User: An exposed phenylalanine sits on a helix of this target, a putative RNA-binding protein containing a KH domain. How does a nanobody fit against it?

Target: MSLTPTQRRYLRTLTHDLRPVILLGAKGATDAVAKELGNALDQHELVKIRLSGGDKDERQAQIDFLIAGTGAESIQQIGHVVVLFRRNNDDPKLALPR

Starting nanobody: QVQLVETGGGLVQAGGSLRLSCAASGNLSSIRFMGWFRQAPGKQRELVAAIFRDGSIHYADSVKGRFTISRDNTKGSVYLQMNSLKPEDTAVYYCAAYVPDPGGRLRPYWGRGTQVTVSS

Predicted complex (target, then binder):
């Protein structure tokens, strides 16, 4: 199920107070990072990630890999930070608006 | 390096089907994963489907059940079969290949894109 525009706006209001749960190192988005992210998404649904350095294209490639590897979707991207969301349908964590 | 050429776009009525092809050439063994992206006018480019070296596959929720990504390992080609097309699928579709550099960081290579237009 895709997020509604109202749900996306709500999730964006939550991002300011999030602390990064995952910090990417020099190797960027690895298979191990994708596994760690999958676990974090199961626990929190909304996860802030600090991308490693490099130019904008390299940061976008890290995001693309993480989305493809976990099935999450992007809620917000500002500078070196991205917030990804994946619903835990078995055990929902966040109360999403209609 | 890697070069990508998309074909198969066109105009189709809602409910119809199209098959996109992406021919990859160059250092194909270096590719970590390939994917199809799309960009509609006024929207950001979005990932539609991806296929990894080990054969695992990801689909965006909006296309799941309607689109199928596949790969011909013999030819180095990646395909996107698009069934039950809707007007909201109208976009330029891009093939991308993601290749790690020597430091392990992924670098994308992009095709020029192919237009898909779905009329109501």
């Amino acid at each position: 199920m895709s997020l509604t525009p109202t749900q996306r706006r709500y999730l964006r209001t939550l991002t300011h107070d999030l602390r990064p749960v995952i910090l990417l190192g020099a190797k960027g988005a690895t298979d191990a990072v994708a596994k760690e992210l999958g676990n974090a998404l199961d626990q929190h649904e909304l996860v802030k990630i600090r991308l490693s350095g490099g130019d904008k294209d390299e940061r976008q490639a890290q995001i693309d890999f993480l989305i493809a590897g976990t099935g999450a979707e992007s809620i917000q991207q500002i500078g070196h930070v991205v917030v990804l969301f994946r619903r835990n349908n078995d055990d929902p964590k966040l109360a999403l608006p209609r | 390096q890697v070069q990508l050429v998309e074909t198969g776009g066109g105009l189709v009525q809602a409910g119809g089907s199209l098959r996109l092809s992406c021919a990859a050439s160059g250092n194909l063994s270096s590719i970590r994963f390939m994917g199809w992206f799309r960009q509609a006018p006024g929207k950001q480019r979005e990932l539609v489907a991806a296929i990894f070296r080990d054969g695992s596959i990801h689909y965006a929720d909006s296309v799941k059940g309607r689109f199928t990504i596949s790969r011909d390992n013999t030819k180095g080609s990646v395909y996107l079969q698009m069934n039950s097309l809707k007007p909201e699928d109208t976009a330029v579709y891009y093939c991308a290949a993601y290749v790690p550099d020597p430091g392990g960081r992924l670098r994308p290579y992009w095709g020029r894109g192919t237009q898909v237009t779905v009329s109501s």

Reply: Numbering each chain sequentially, without an antibody scheme, that residue is the target's Phe65. The binder's Arg32, Phe33, Phe52 and Leu106 gather around it, with acidic target residues nearby. All structures and outcomes here are computed, not measured.

User: The first round is S56R/D101E. The binder's Ser56 in CDR2 has no stable contact, and its Asp101 in CDR3 lies near the target's Glu58. What happens?

Reply: The pair is predicted to be beneficial and becomes the reference, the design that later replacements build on. Arg56 forms a salt bridge with target Asp31, Glu101 stays clear of Glu58, and binder Pro108 now meets target Asp57. Added attraction and reduced repulsion could both contribute.

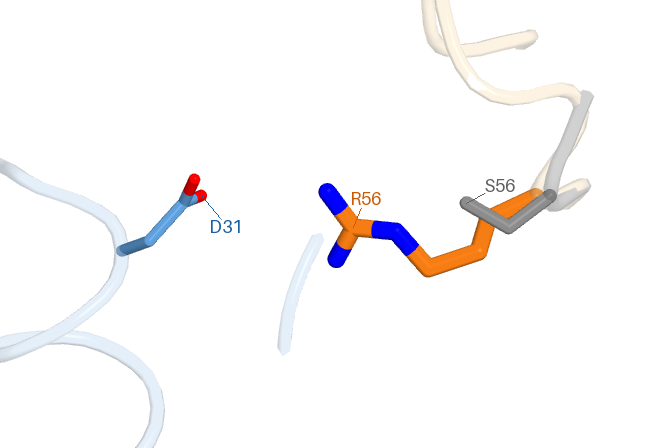
S56R beside Asp31, with the old side chain gray, the new one orange and target residues blue. Here and below, any dashes link polar atoms that lie close in one sampled model; the text goes by what most predictions agree on, which may be fewer bonds.

User: What about F52L/P108N? Phe52 in CDR2 covers target Phe65, Ala68 and Gly69, while Pro108 in CDR3 rests on Asp57 and Ala61.

Reply: This is computed to be unfavorable. Leu52 keeps only Ala68, Asn108 has no lasting contact, and Arg56 trades its salt bridge for a hydrogen bond to the target backbone. Thinner packing is a likely cause.

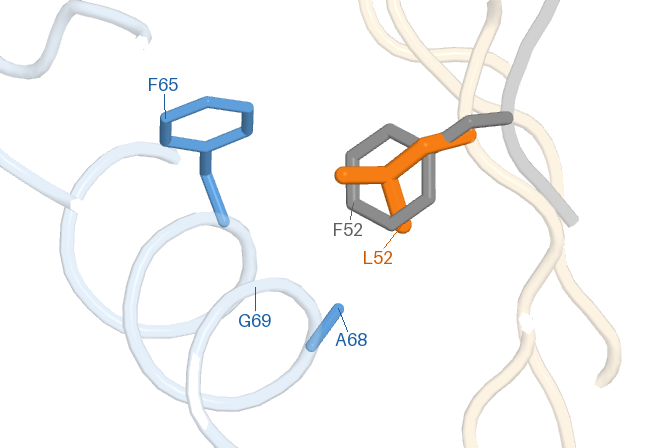
F52L with target Phe65, Ala68 and Gly69.

User: And H58P/G104A? His58 in CDR2 lies against target Ala68, and Gly104 in CDR3 grazes Lys27.

Reply: The result is predicted to be strongly deleterious, with no reliable binding arrangement. Proline may disrupt the binder's strand, or alanine may restrict the loop.

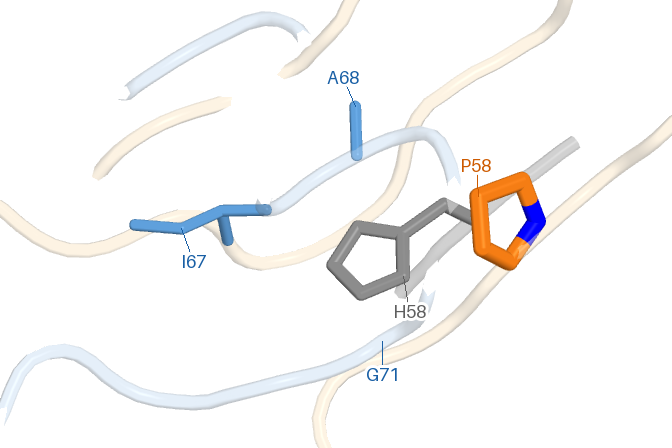
H58P with target Ile67, Ala68 and Gly71.

User: R56Y replaces the arginine paired with target Asp31. How does it fare?

Reply: It is predicted to be damaging. Tyr56 only brushes target Ala68 and Gly69, and Phe52 loses Gly69. A neutral ring cannot form the salt bridge, which suggests that the charge matters.

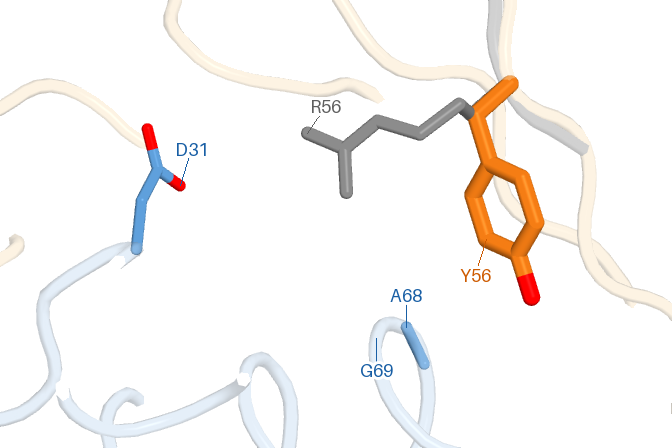
R56Y with target Asp31, Ala68 and Gly69.

User: F52L/H58V changes two residues that share target Ala68, with Phe52 also covering Phe65 and Gly69. What follows?

Reply: The combination is computed to be highly unfavorable, and the binder's placement becomes uncertain. Two smaller side chains may leave this part of the helix poorly covered.

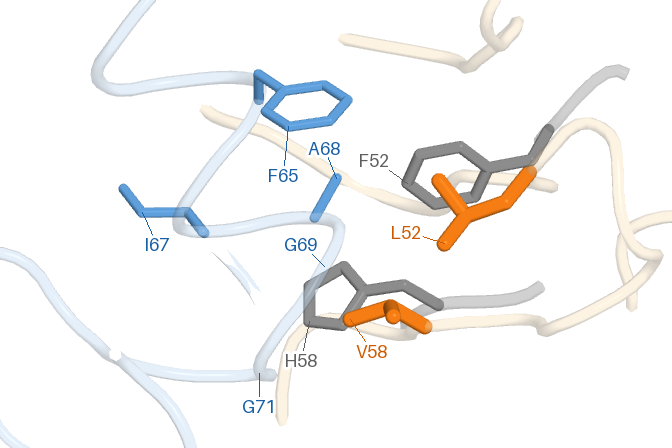
F52L/H58V with target Phe65, Ile67, Ala68, Gly69 and Gly71.

User: Phe33 in CDR1 presses against target Phe65. What does F33W do?

Reply: This one replacement is predicted to be severely damaging, leaving no dependable model of the complex. Tryptophan is still aromatic, so its greater bulk may be the problem.

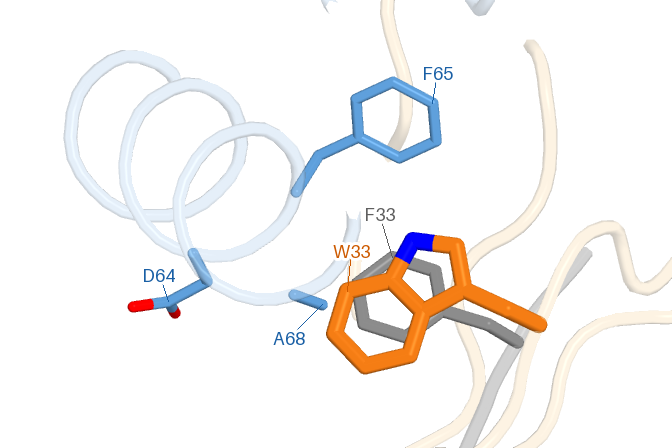
F33W with target Asp64, Phe65 and Ala68.

User: And A50M/Y98R? Ala50 in CDR2 just reaches target Ala68. Tyr98 in CDR3 contacts Ala61 and Asp64, hydrogen-bonding to the latter.

Reply: The prediction is strongly deleterious, with no convincing fit. Methionine may crowd the helix, and arginine, despite the acids nearby, may be a poor substitute for a flat ring.

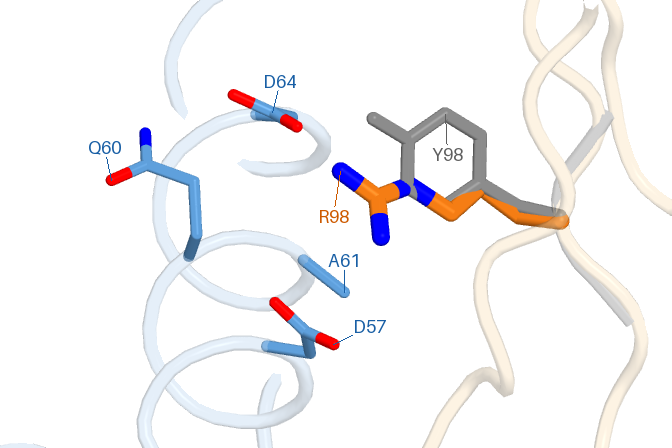
Y98R, overlaid on the earlier pose, with target Asp57, Gln60, Ala61 and Asp64.

User: What about Y98T alone, at that same contact with target Ala61 and Asp64?

Reply: It is computed to be unfavorable. Thr98 holds no steady contact, probably because it is too short to reach the helix.

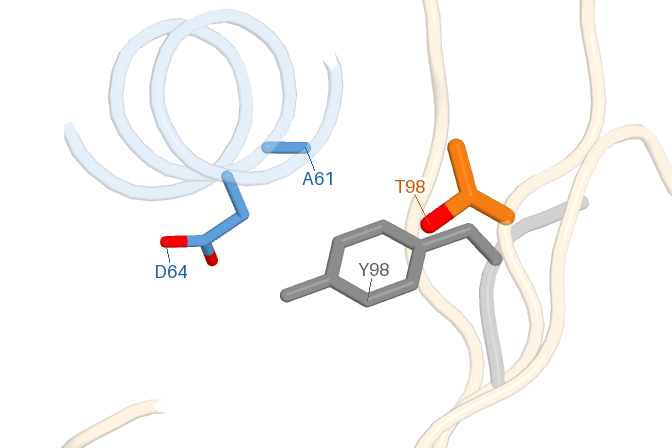
Y98T with target Ala61 and Asp64.

User: R32L/F33K alters two CDR1 residues lying on target Phe65, of which Arg32 also pairs with Asp31 in the starting design. What is the effect?

Reply: It is predicted to be very damaging, and no trustworthy pose emerges. Removing Arg32's charge could hurt, as could putting lysine against a hydrophobic ring.

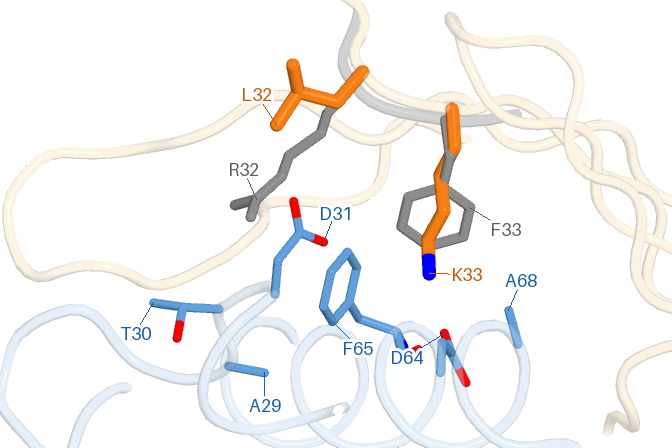
R32L/F33K, overlaid on the earlier pose, with target Ala29, Thr30, Asp31, Asp64, Phe65 and Ala68.

User: How about Y98F/L106I? Tyr98 hydrogen-bonds to target Asp64, and Leu106 in CDR3 leans on Phe65.

Reply: Though chemically conservative, the pair is computed to be highly unfavorable, with the binding mode unresolved. The missing hydroxyl or isoleucine's different branching might be responsible.

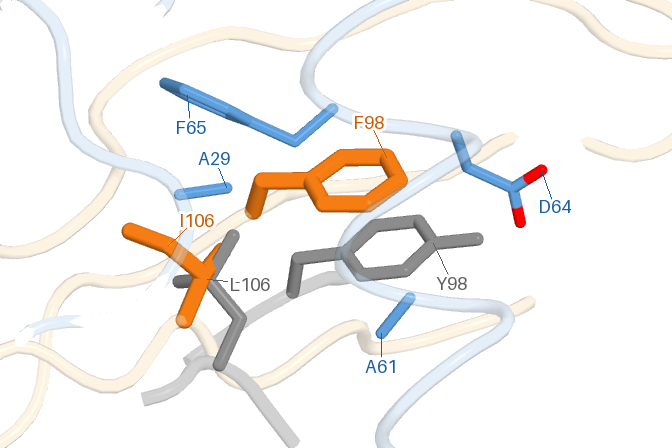
Y98F/L106I with target Ala29, Ala61, Asp64 and Phe65.

User: And F52Y/G104N, changing the ring over target Phe65, Ala68 and Gly69 and the glycine skimming Lys27?

Reply: These are predicted to be strongly deleterious together, and the binder finds no well-defined position. The added hydroxyl may not suit the nonpolar patch, or the loop may need glycine's flexibility.

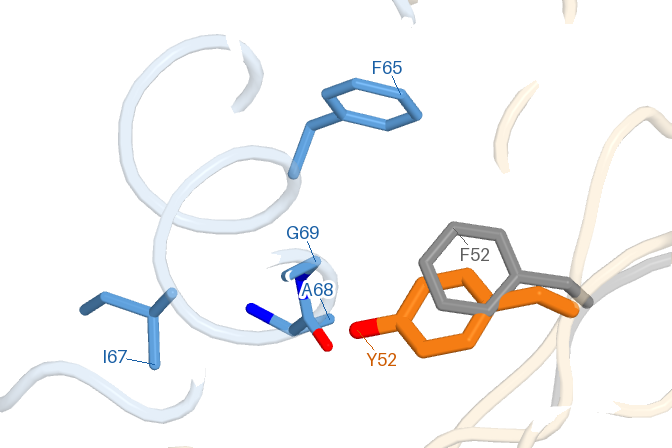
F52Y, overlaid on the earlier pose, with target Phe65, Ile67, Ala68 and Gly69.

User: His58 rests on target Ala68. What does H58Q do?

Reply: It is predicted to be highly advantageous and becomes the reference. Gln58 reaches both Ala68 and Gly71, and the binder's Phe33 and Ala50 now also settle against Ala68, although Pro108 loses Asp57. Flexible glutamine may let the helix sit closer.

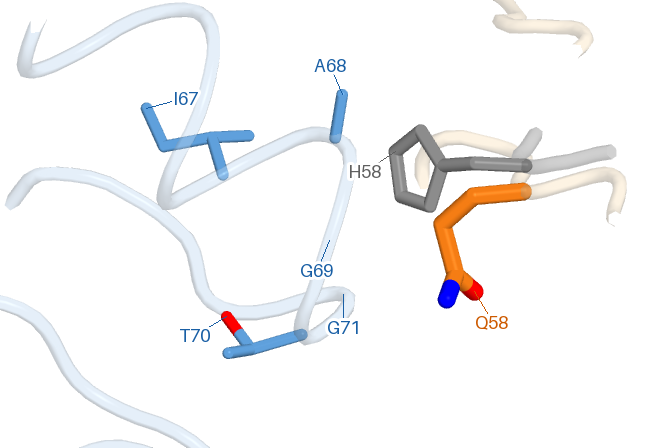
H58Q with target Ile67, Ala68, Gly69, Thr70 and Gly71.

User: What about L106S/P108T? Leu106 contacts target Phe65, while Pro108 now only grazes Ala61.

Reply: The pair is predicted to be beneficial and is carried into the reference. Ser106 has only faint contacts, but Thr108 sits against target Asp64 and hydrogen-bonds to it, as the binder's Tyr98 and Phe37 let go. Phe33 also gains Asp64, and Gln58 adds target Thr70 and a hydrogen bond to the Gly69 backbone. This rearrangement may outweigh the lost leucine contact, though neither replacement can be credited alone.

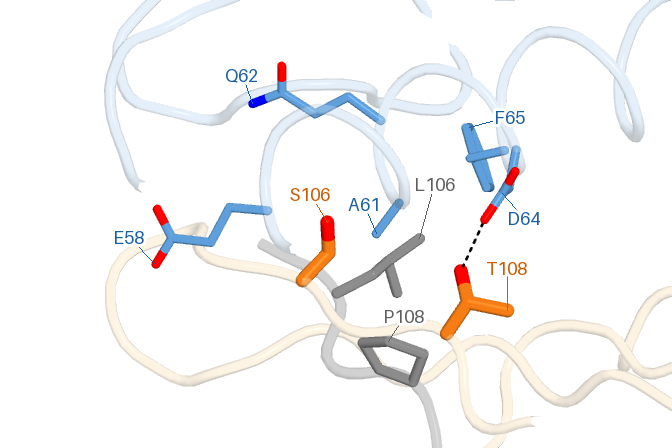
L106S/P108T with target Glu58, Ala61, Gln62, Asp64 and Phe65.

User: And Y98L/S106V? Tyr98 now lies on target Ala61 and Phe65, and Ser106 brushes Asp57, Glu58 and Ala61.

Reply: This is computed to be highly unfavorable. Leu98 keeps both partners and Val106 packs against Ala61, so the contacts do not explain the drop.

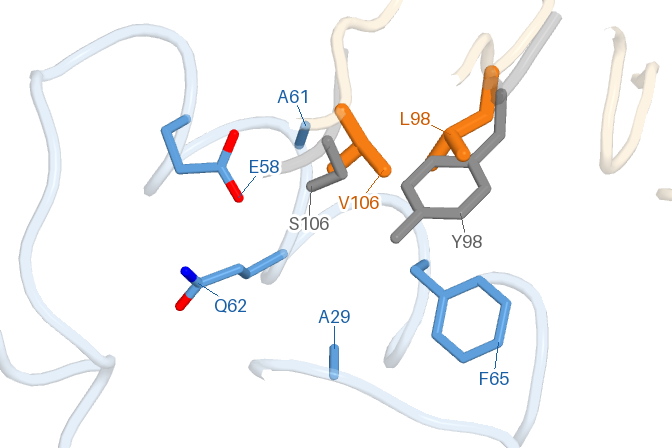
Y98L/S106V with target Ala29, Glu58, Ala61, Gln62 and Phe65.

User: Arg105 in CDR3 makes only light contact with target Glu58. What happens with R105L?

Reply: It is predicted to be deleterious. The binder adopts a different pose, with Leu105 against target Arg8 and Ile75. The positive charge may help orient the loop toward the acidic patch.

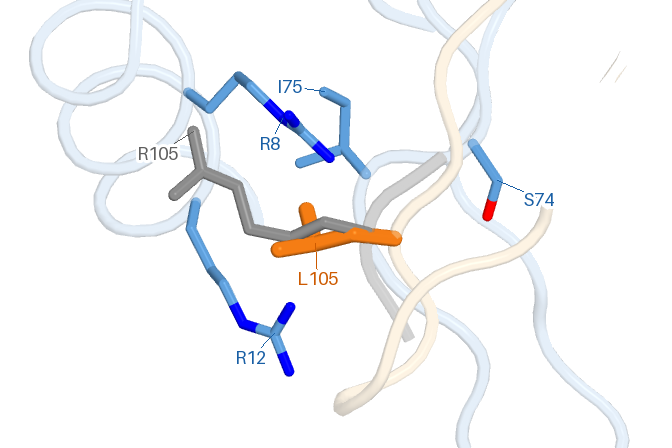
R105L with target Arg8, Arg12, Ser74 and Ile75, the old binder overlaid on the new pose.

User: How does F52V/S106A fare? Phe52 spans target Phe65, Ala68 and Gly69, and Ser106 skims Asp57, Glu58 and Ala61.

Reply: It is predicted to be severely damaging. Val52 loses all three partners and merely grazes target Asp31, while Ala106 keeps serine's light contacts. That points toward the missing ring, without isolating it.

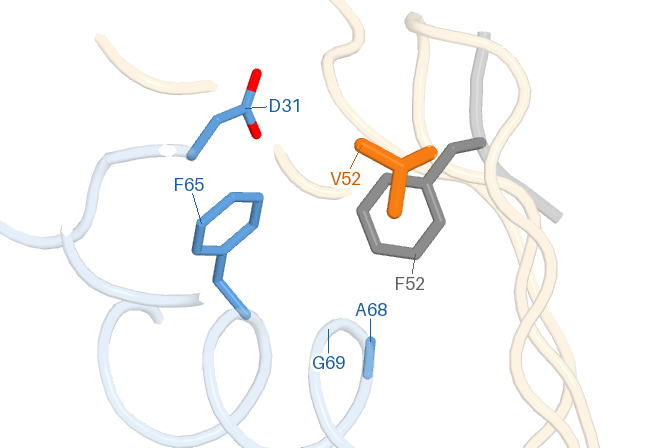
F52V with target Asp31, Phe65, Ala68 and Gly69.

User: Which design is best overall?

Reply: The one carrying S56R/H58Q/D101E/L106S/P108T. It is predicted to be far more favorable than the start, with a confidently modelled interface.

Final nanobody: QVQLVETGGGLVQAGGSLRLSCAASGNLSSIRFMGWFRQAPGKQRELVAAIFRDGRIQYADSVKGRFTISRDNTKGSVYLQMNSLKPEDTAVYYCAAYVPEPGGRSRTYWGRGTQVTVSS

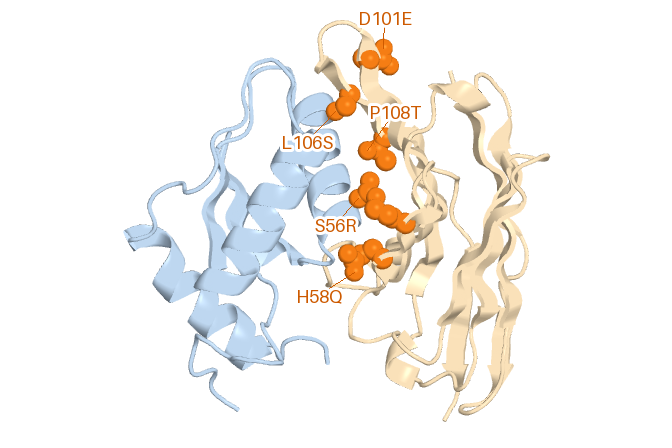
The final complex, with the target pale blue, the binder pale orange and the changed side chains as orange spheres.

User: So what does this target want from a binder?

Reply: The predictions favor close packing along the target helix from Ala61 to Gly71. The binder's Phe33, Phe52 and Tyr98, joined by Arg32, surround target Phe65, while Leu47 and the small Ala50 help cover Ala68. Flexible, polar Gln58 suits the helix end.

Around that core, the favored design answers the target's acids: Arg56 pairs with Asp31, Arg107 pairs with Asp57, and Thr108 hydrogen-bonds to Asp64.

On the binder, the predictions argue against enlarging Phe33 to tryptophan, shortening Tyr98 to threonine, or exchanging Arg56 or Arg105 for neutral, hydrophobic residues. Replacing Phe52 or Gly104 also looks risky, although that evidence comes only from paired replacements.